The target is a transcriptional regulator from Xanthomonadales, or possibly one domain of it: MTNKDSLKKAISLAGGQRRLAAALGIKQPSISEWLKRGQVPVERVARVTQITGMTREELRPDIFGLGEPMDRKRGKAA

The starting binder is an antibody Fv, with a heavy chain (HC) and a light chain (LC): VH: EVQLVESGGGLVQPGGSLRLSCAASGYLDDDDRLNWVRQAPGKGLEWVGMISLYDLNTRYNQKFKDRFTISVDKSKNTLYLQMNSLRAEDTAVYYCARETLTESGQLNVYWGQGTLVTVSS VL: DIQMTQSPSSLSASVGDRVTITCRASKTVTFFLAWYQQKPGKAPKLLIYSTSKLQSGVPSRFSGSGSGTDFTLTISSLQPEDFATYYCQQSSFTTSTFGQGTKVEIK

Folding the sequences together gives this model.
Amino acid sequence: MTNKDSLKKAISLAGGQRRLAAALGIKQPSISEWLKRGQVPVERVARVTQITGMTREELRPDIFGLGEPMDRKRGKAA
Amino acid sequence: EVQLVESGGGLVQPGGSLRLSCAASGYLDDDDRLNWVRQAPGKGLEWVGMISLYDLNTRYNQKFKDRFTISVDKSKNTLYLQMNSLRAEDTAVYYCARETLTESGQLNVYWGQGTLVTVSS
Amino acid sequence: DIQMTQSPSSLSASVGDRVTITCRASKTVTFFLAWYQQKPGKAPKLLIYSTSKLQSGVPSRFSGSGSGTDFTLTISSLQPEDFATYYCQQSSFTTSTFGQGTKVEIK
């Protein structure tokens, strides 16, 4: 699932761009801007997961990737 | 302005089926949600389910999902509730309710007058 | 599904009283909480949406508050027209649940 597909799923779950914006407490043009970029901004992912039930891995697989074990990411920090 | 008129209620025997209609006058926005809500005599409100006009997805109270089906005919501006395998406890007034949002995020909810379904031998 | 429990189930009050009705969810309400008023023989009327936002045309004596699992409707000075049954409703993107109702009766 691409970042844009995940954003479209979030919009669909909310029942529209206006409804997603209202649930997030933001204005609808912000959602249109997200669609232009093809992604949910990383700083909004936590709130979108809370209201949609989508995981952060679903919303931004490029950042939170299901194919990467957590140990690999944490092994860098160790 | 949208007005909602439910119809199709009546007396039906246990095990029977009934289809309720909710005719909407006026324009339905793609962001609208259309709901069915019921109220048994002397009892509280119970959400049955809804359809989102954005993607036509339906959602149900788990209690009803095997017996009740919600659909919409956009060409007729009409919401439907198909009820199967009816039981005495399904006796209620059935309301349709339209949830719409303004551009500023203000919620408006419009209700029909309700239609009575009586399930009795 | 989220269960919504209202307290009290009924109450008796006099005109001018401050009335408080609470609603407790079995899980955190993550999207939408509304309050409705219903009079006998009539469809419900929306009072409060998004926890605390007053619907257009609703008197300012009505207010809503709360977060997480605990929500409150307050009527600051009860009026004769406020004797009715009140319902909370949570909505998520997938389900919706009403509380069982609170009947407010004249003392």
């Amino acid at each position: 699932m691409t970042n844009k597909d995940s954003l479209k799923k979030a919009i669909s779950l909310a029942g529209g761009q206006r409804r997603l914006a209202a649930a997030l407490g933001i204005k609808q043009p912000s959602i249109s801007e997200w669609l232009k970029r093809g992604q949910v901004p990383v700083e909004r992912v936590a709130r979108v997961t809370q209201i949609t039930g989508m995981t952060r891995e679903e919303l931004r697989p490029d950042i939170f990737g299901l194919g990467e074990p957590m140990d690999r990411k944490r092994g860098k920090a160790a | 302005e949208v007005q909602l008129v439910e119809s199709g209620g009546g007396l039906v025997q246990p095990g029977g089926s009934l289809r309720l209609s909710c005719a909407a006058s006026g324009y339905l926005d793609d962001d609208d949600r259309l709901n069915w809500v019921r109220q048994a005599p002397g009892k509280g409100l119970e959400w049955v389910g809804m359809i989102s006009l954005y993607d036509l997805n339906t959602r149900y109270n788990q209690k009803f999902k095997d017996r009740f089906t919600i659909s919409v005919d956009k060409s007729k501006n009409t919401l439907y509730l198909q009820m199967n395998s009816l039981r005495a406890e399904d006796t209620a007034v059935y309301y349709c309710a339209r949830e719409t949002l303004t551009e500023s995020g203000q919620l408006n909810v419009y209700w029909g007058q309700g239609t009575l379904v009586t399930v009795s031998s | 599904d989220i269960q919504m429990t209202q307290s009290p189930s009924s109450l008796s009050a006099s005109v001018g009283d401050r009335v408080t009705i609470t609603c407790r969810a079995s899980k955190t309400v993550t999207f939408f909480l509304a309050w409705y008023q219903q009079k006998p023989g009539k469809a419900p009327k929306l009072l409060i949406y998004s926890t605390s936002k007053l619907q257009s045309g609703v008197p300012s004596r009505f207010s809503g508050s709360g977060s997480g699992t605990d929500f409150t409707l307050t009527i600051s000075s009860l009026q004769p027209e406020d004797f009715a049954t009140y319902y909370c409703q949570q909505s998520s993107f997938t389900t919706s649940t009403f509380g069982q109702g609170t009947k407010v009766e004249i003392k």

The site is mostly helical. Target residues I11 to A14 lead through a short loop, G15 and G16, into a helical stretch carrying R18, R19, A22 and A23, with I51 and T52 nearby. At the start, HC faces the loop and the arginines, while LC covers a nonpolar patch around A23 and I51.

Binder residues are always labelled HC or LC, and unlabelled ones belong to the target. Numbering runs sequentially along each chain, not by an antibody scheme. All structures and binding effects here are computed, not measured, and may be mistaken. Each step applies swaps to the best design so far, called the reference.

Step 1 makes HC R33Q and LC F31I. The old arginine lies against R19, and the phenylalanine rests on A23. The modelled interaction gets stronger, and this becomes the reference. The glutamine still meets R19, while the isoleucine only grazes A23. LC F32 now reaches A23, and HC T102 gains a backbone hydrogen bond to R18. Removing a positive charge beside R19 plausibly helps, though the two swaps are not separated.

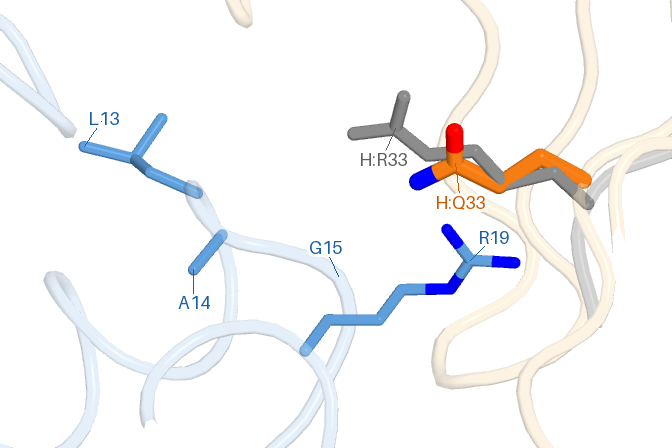
HC R33Q near L13, A14, G15 and R19, with the old side chain gray, the new one orange and target residues blue. The close-ups each come from a single predicted structure, whose polar contacts are dashed; the text counts only contacts that most of the models share.

Step 2 combines HC D31S, D32G, Y54S and T100I. HC D31 forms a salt bridge with R18 and a backbone hydrogen bond to R19, HC Y54 covers I11, G15 and G16, and the other two brush R19. The variant comes out far behind in the prediction. The model cannot place it reliably, so losing the acid and the ring is only a possible explanation.

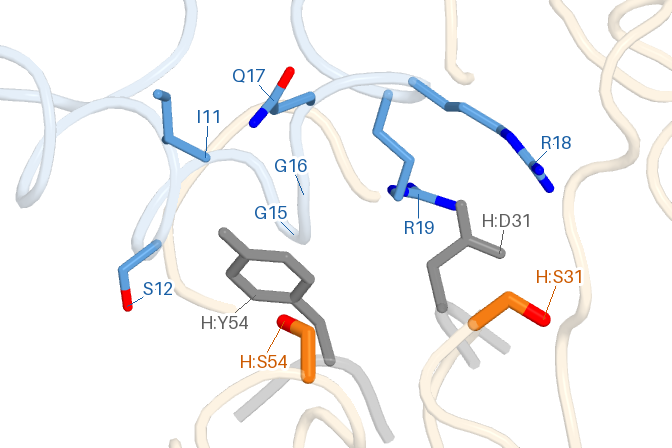
HC Y54S and D31S, with target I11, S12 and G15 to R19.

Step 3 tries HC E99D and LC T30V. The glutamate holds R19 through a salt bridge and a backbone hydrogen bond, and the threonine touches Q50. The pair is expected to enhance affinity, and both swaps are kept. The shorter aspartate retains both links to R19, while the valine leaves Q50 and just reaches R47. These contacts do not explain the gain.

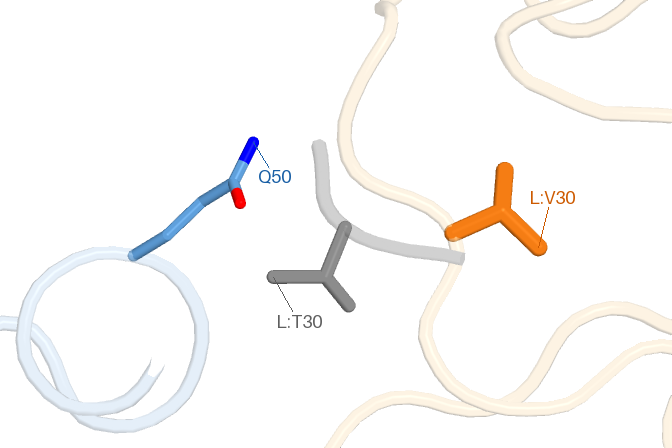
LC T30V beside target Q50.

Step 4 brings HC D31Y, Q33W and Y54L together with LC F93W. The old HC residues engage the two arginines, S12 and the glycine loop, while LC F93 sits among L13, A14, A23, I51 and T52. By the model, this design is far less likely to bind. No dependable complex emerges. Three larger side chains may crowd the interface, but none can be singled out.

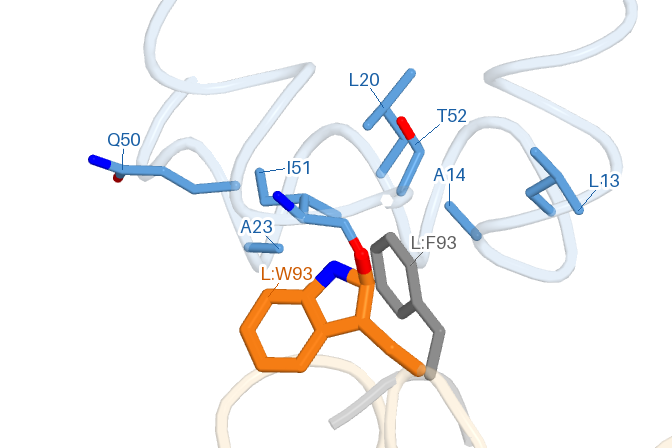
LC F93W among target L13, A14, L20, A23, Q50, I51 and T52.

Step 5 makes LC V29Y and F93K. The valine has no lasting target contact, and the phenylalanine occupies the nonpolar patch. The result is inferior by the score. The tyrosine also makes no steady contact, and the lysine touches only T52 and G53. A charged side chain is probably a poor substitute for a ring against leucine, alanine and isoleucine.

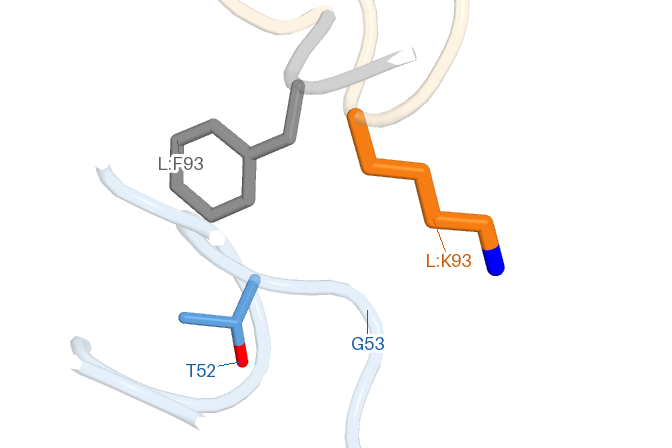
LC F93K near target T52 and G53, with the old binder laid onto the new pose.

Step 6 restores three starting residues through HC Q33R, HC D99E and LC I31F, and adds LC F93I. In the reference, both HC residues contact R19, LC I31 rests on A23 and I51, and LC F93 spans its patch. The modelled interaction gets much weaker. HC R33 hydrogen-bonds to the A14 backbone but puts positive charge next to R19 again. LC I93 misses A23, as does LC F32, and HC T102 loses its bond to R18. Repulsion and thinner packing may both contribute.

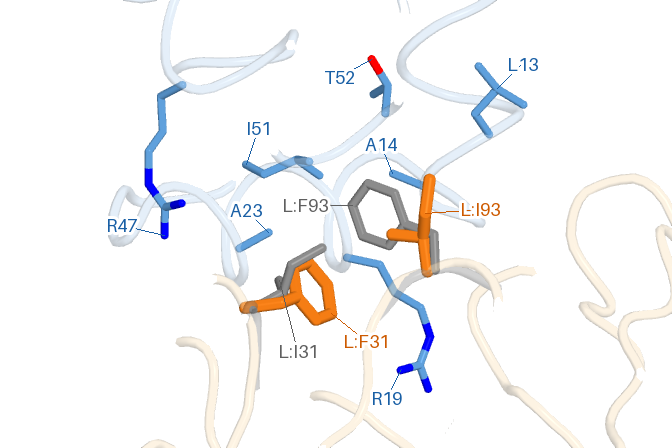
LC F93I and I31F, with target L13, A14, R19, A23, R47, I51 and T52.

Step 7 applies only HC Q33R and LC I31F, replacing the glutamine on R19 and the isoleucine on A23 and I51. This is expected to reduce affinity. The arginine again reaches the A14 backbone while sitting close to R19. LC F31 keeps A23 but not I51, and LC F32 loses A23. The drop is milder than in step 6, suggesting that HC D99E, LC F93I or both added a cost there.

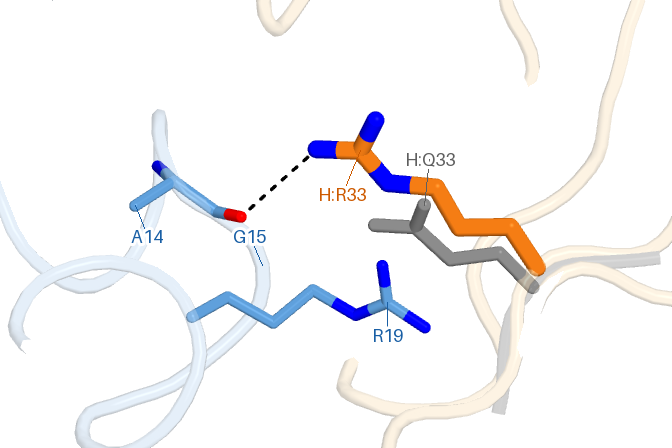
HC Q33R beside target A14, G15 and R19.

Step 8 introduces HC R59P, L101M and T102L with LC I31G. HC R59 skims L13, HC L101 lies along both arginines, HC T102 bonds to R18 through its backbone, and LC I31 covers A23 and I51. The prediction puts this variant far behind. The methionine keeps the leucine's contacts and adds A22, but HC L102 lacks the hydrogen bond, the proline and glycine make no steady contact, and LC F93 loses T52. Those losses likely outweigh the extra reach.

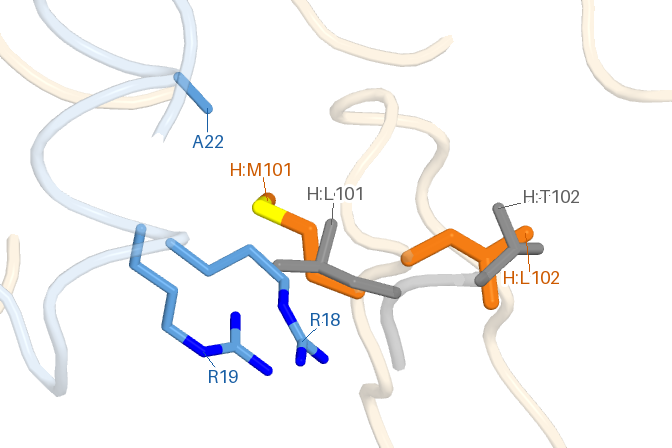
HC L101M and T102L, with target R18, R19 and A22.

Step 9 changes two partners of R19 with HC Q33D and D99E. The glutamine leans on that arginine, and the aspartate pairs with its charge. Binding becomes far less likely, by the model, which finds no trustworthy arrangement. The cause is unclear, but adding acid near an arginine is no guarantee of a gain.

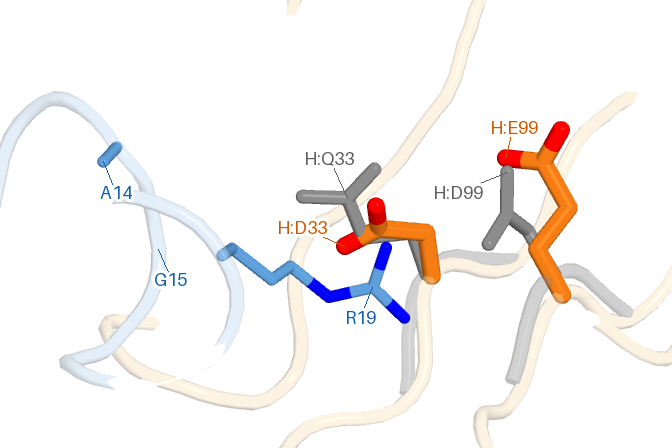
HC Q33D and D99E near target A14, G15 and R19, with the variant laid onto the earlier design's pose.

Step 10 pairs HC D99E with LC F93M, replacing the aspartate bound to R19 and the ring in the nonpolar patch. By the score, it is far inferior. The glutamate keeps both links to R19, and at R18 a salt bridge from HC E103 appears while the HC T102 bond disappears. The methionine touches only A14 and I51. A flexible chain may cover this patch less well than a broad ring, although HC D99E could share the blame.

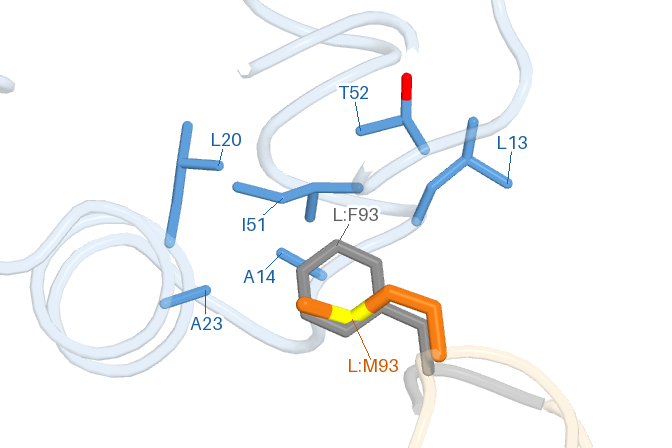
LC F93M among target L13, A14, L20, A23, I51 and T52.

Step 11 makes HC D31E, D55N, T58P and T100V. HC D31 links to R18 and R19, HC D55 grazes S12, HC T58 has no regular contact, and HC T100 brushes R19. The design comes out ahead in the prediction, and all four swaps enter the reference.

HC E31 keeps the aspartate's links, lies against G16 and R18, and hydrogen-bonds to the backbone of Q17, R18 and R19. The first turn of a helix exposes backbone NH groups, and one extra carbon probably lets the acid reach them. HC N55 bonds to the S12 backbone, while the proline and valine add no contacts. HC E103 settles against R18 as HC T102 loses its bond there. The new hydrogen bonds are a plausible reason, but the credit belongs to the set.

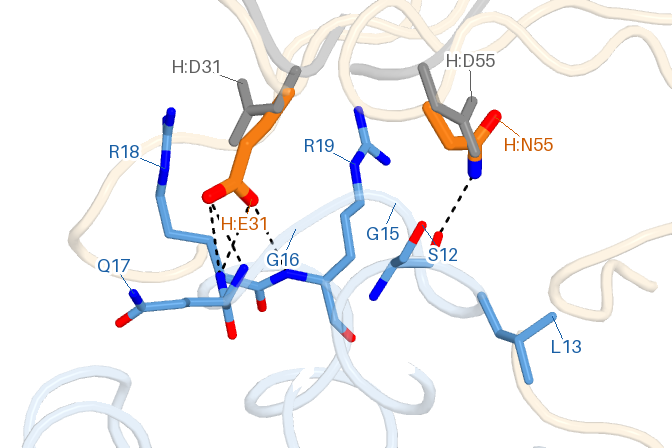
HC D31E and D55N, with target S12, L13 and G15 to R19.

Step 12 tries HC E31D and LC I31F, replacing the glutamate at the start of that helix and the isoleucine on A23 and I51. These swaps are expected to reduce affinity sharply. The aspartate retains the R18 salt bridge, but the side-chain bonds to the helix backbone are gone. LC F31 misses I51 and LC F32 leaves A22 and A23, though LC V30 picks up R47 and Q50. Both a shorter acid and a bulkier LC side chain may fit less well.

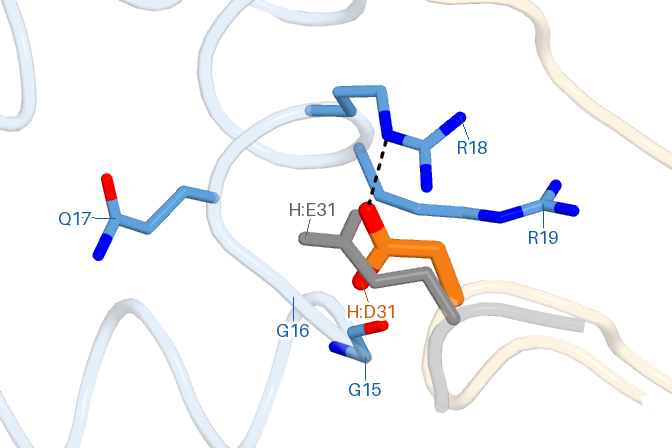
HC E31D beside target G15 to R19.

Step 13 combines HC D29E, E31Y and S52N with LC I31V. Both old acids pair with R18, HC S52 lightly touches G15, and LC I31 meets A23 and I51. The modelled interaction gets far weaker, with no reliable structure to inspect. Losing the glutamate's hydrogen bonds is one candidate cause among the four changes.

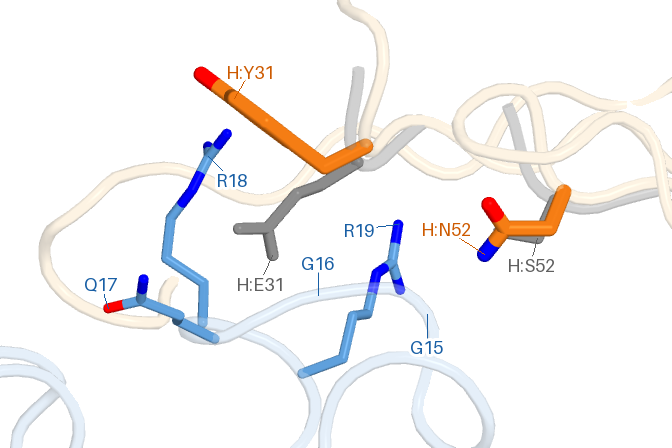
HC E31Y and S52N near target G15 to R19, with the variant laid onto the earlier design's pose.

Step 14 makes HC S52Y and L107I, where the old residues have only glancing contact with G15 and R19, respectively. The model rates this design less likely to bind. The tyrosine lies on A14 and G15, and other HC residues add contacts with S12, Q17 and A22, while HC Q33 loses R19. With so much gained, the contacts offer no clear explanation.

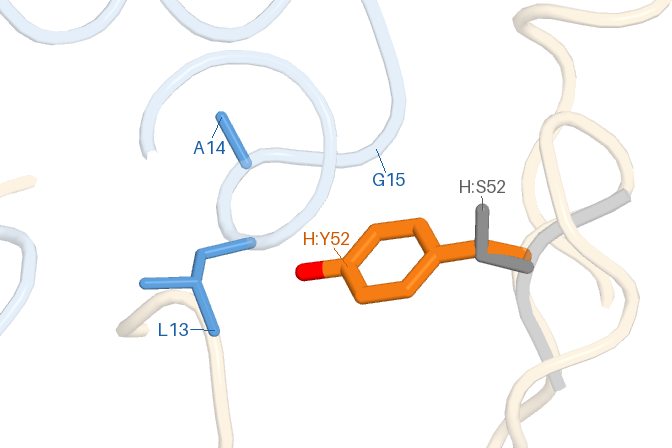
HC S52Y beside target L13, A14 and G15.

Step 15 introduces HC L101D and LC F93Y. The leucine lies along R18 and R19, and the phenylalanine fills its patch, which now includes L20. The variant falls far behind in the prediction. The aspartate gains a salt bridge with R19, but HC E31 loses its hydrogen bonds to that residue. The tyrosine touches I51, T52 and G53, leaving L13, A14, L20 and A23. Its hydroxyl may be hard to bury there, and the new acid may compete for R19.

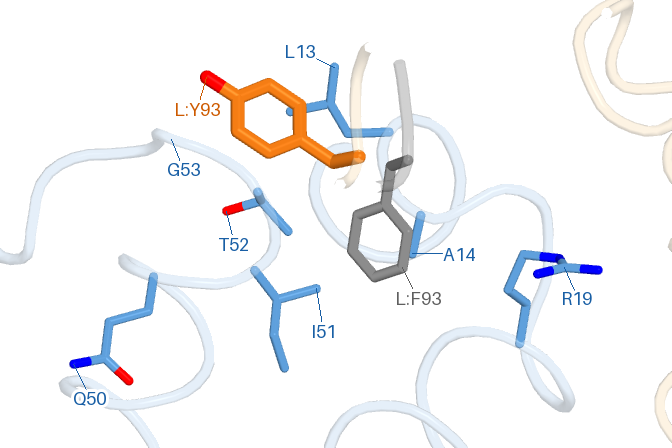
LC F93Y, with target L13, A14, R19 and Q50 to G53.

Step 16 tries HC L107E and LC I31K. The leucine skims R19, and the isoleucine rests on A23 and I51. The design is inferior by the score. The glutamate finds no stable partner, while the lysine keeps both contacts. Placing a charge against those nonpolar residues may be costly, though neither swap is tested alone.

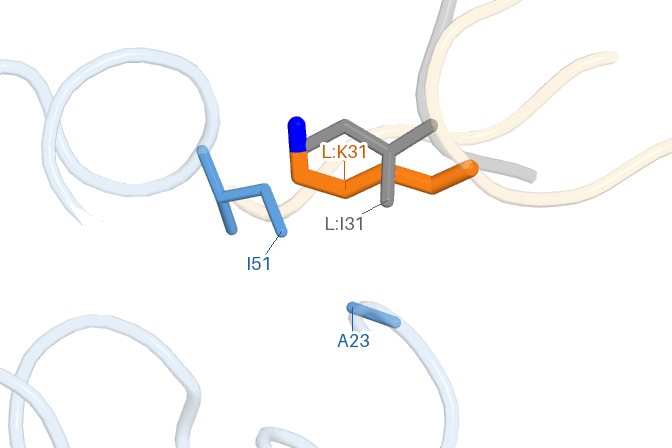
LC I31K beside target A23 and I51.

The best design is the reference from step 11, far ahead of the start in the prediction and with a confidently modelled interface. It carries HC D31E, R33Q, D55N, T58P, E99D and T100V, plus LC T30V and F31I.

Its sequence is: VH: EVQLVESGGGLVQPGGSLRLSCAASGYLDDEDQLNWVRQAPGKGLEWVGMISLYNLNPRYNQKFKDRFTISVDKSKNTLYLQMNSLRAEDTAVYYCARDVLTESGQLNVYWGQGTLVTVSS VL: DIQMTQSPSSLSASVGDRVTITCRASKTVVIFLAWYQQKPGKAPKLLIYSTSKLQSGVPSRFSGSGSGTDFTLTISSLQPEDFATYYCQQSSFTTSTFGQGTKVEIK

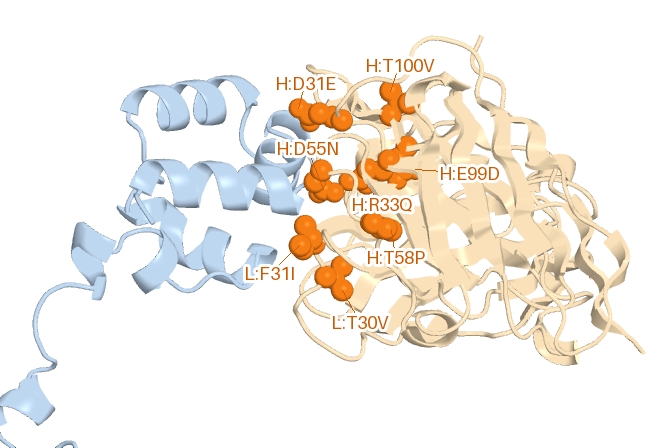
The whole final complex, with the target pale blue, the binder pale orange and side chains that differ from the start as orange spheres.

Around the target's arginines, the predictions favor precisely placed acids. HC E31 reaches both R18 and the helix backbone, and HC D29 adds a salt bridge to R18. Beside R19, the favored set is neutral HC Q33, short HC D99 and nonpolar HC L101, with HC D99 showing only its backbone hydrogen bond in the final model. HC Y54 lays a ring over the glycine loop, and HC N55 offers an amide to the S12 backbone.

On the nonpolar side, they favor phenylalanine at LC 93, spanning L13, A14, L20, A23, I51 and T52, and isoleucine at LC 31, with LC F32 alongside on A22 and A23. Every variant that replaces LC F93 falls behind.

The predictions argue against positive charge at HC 33, extra acids at HC 33 or HC 101, losing the acid at HC 31, and charged or polar groups on the nonpolar patch. Because every step changes several residues, each of these preferences is inferred from combinations of swaps.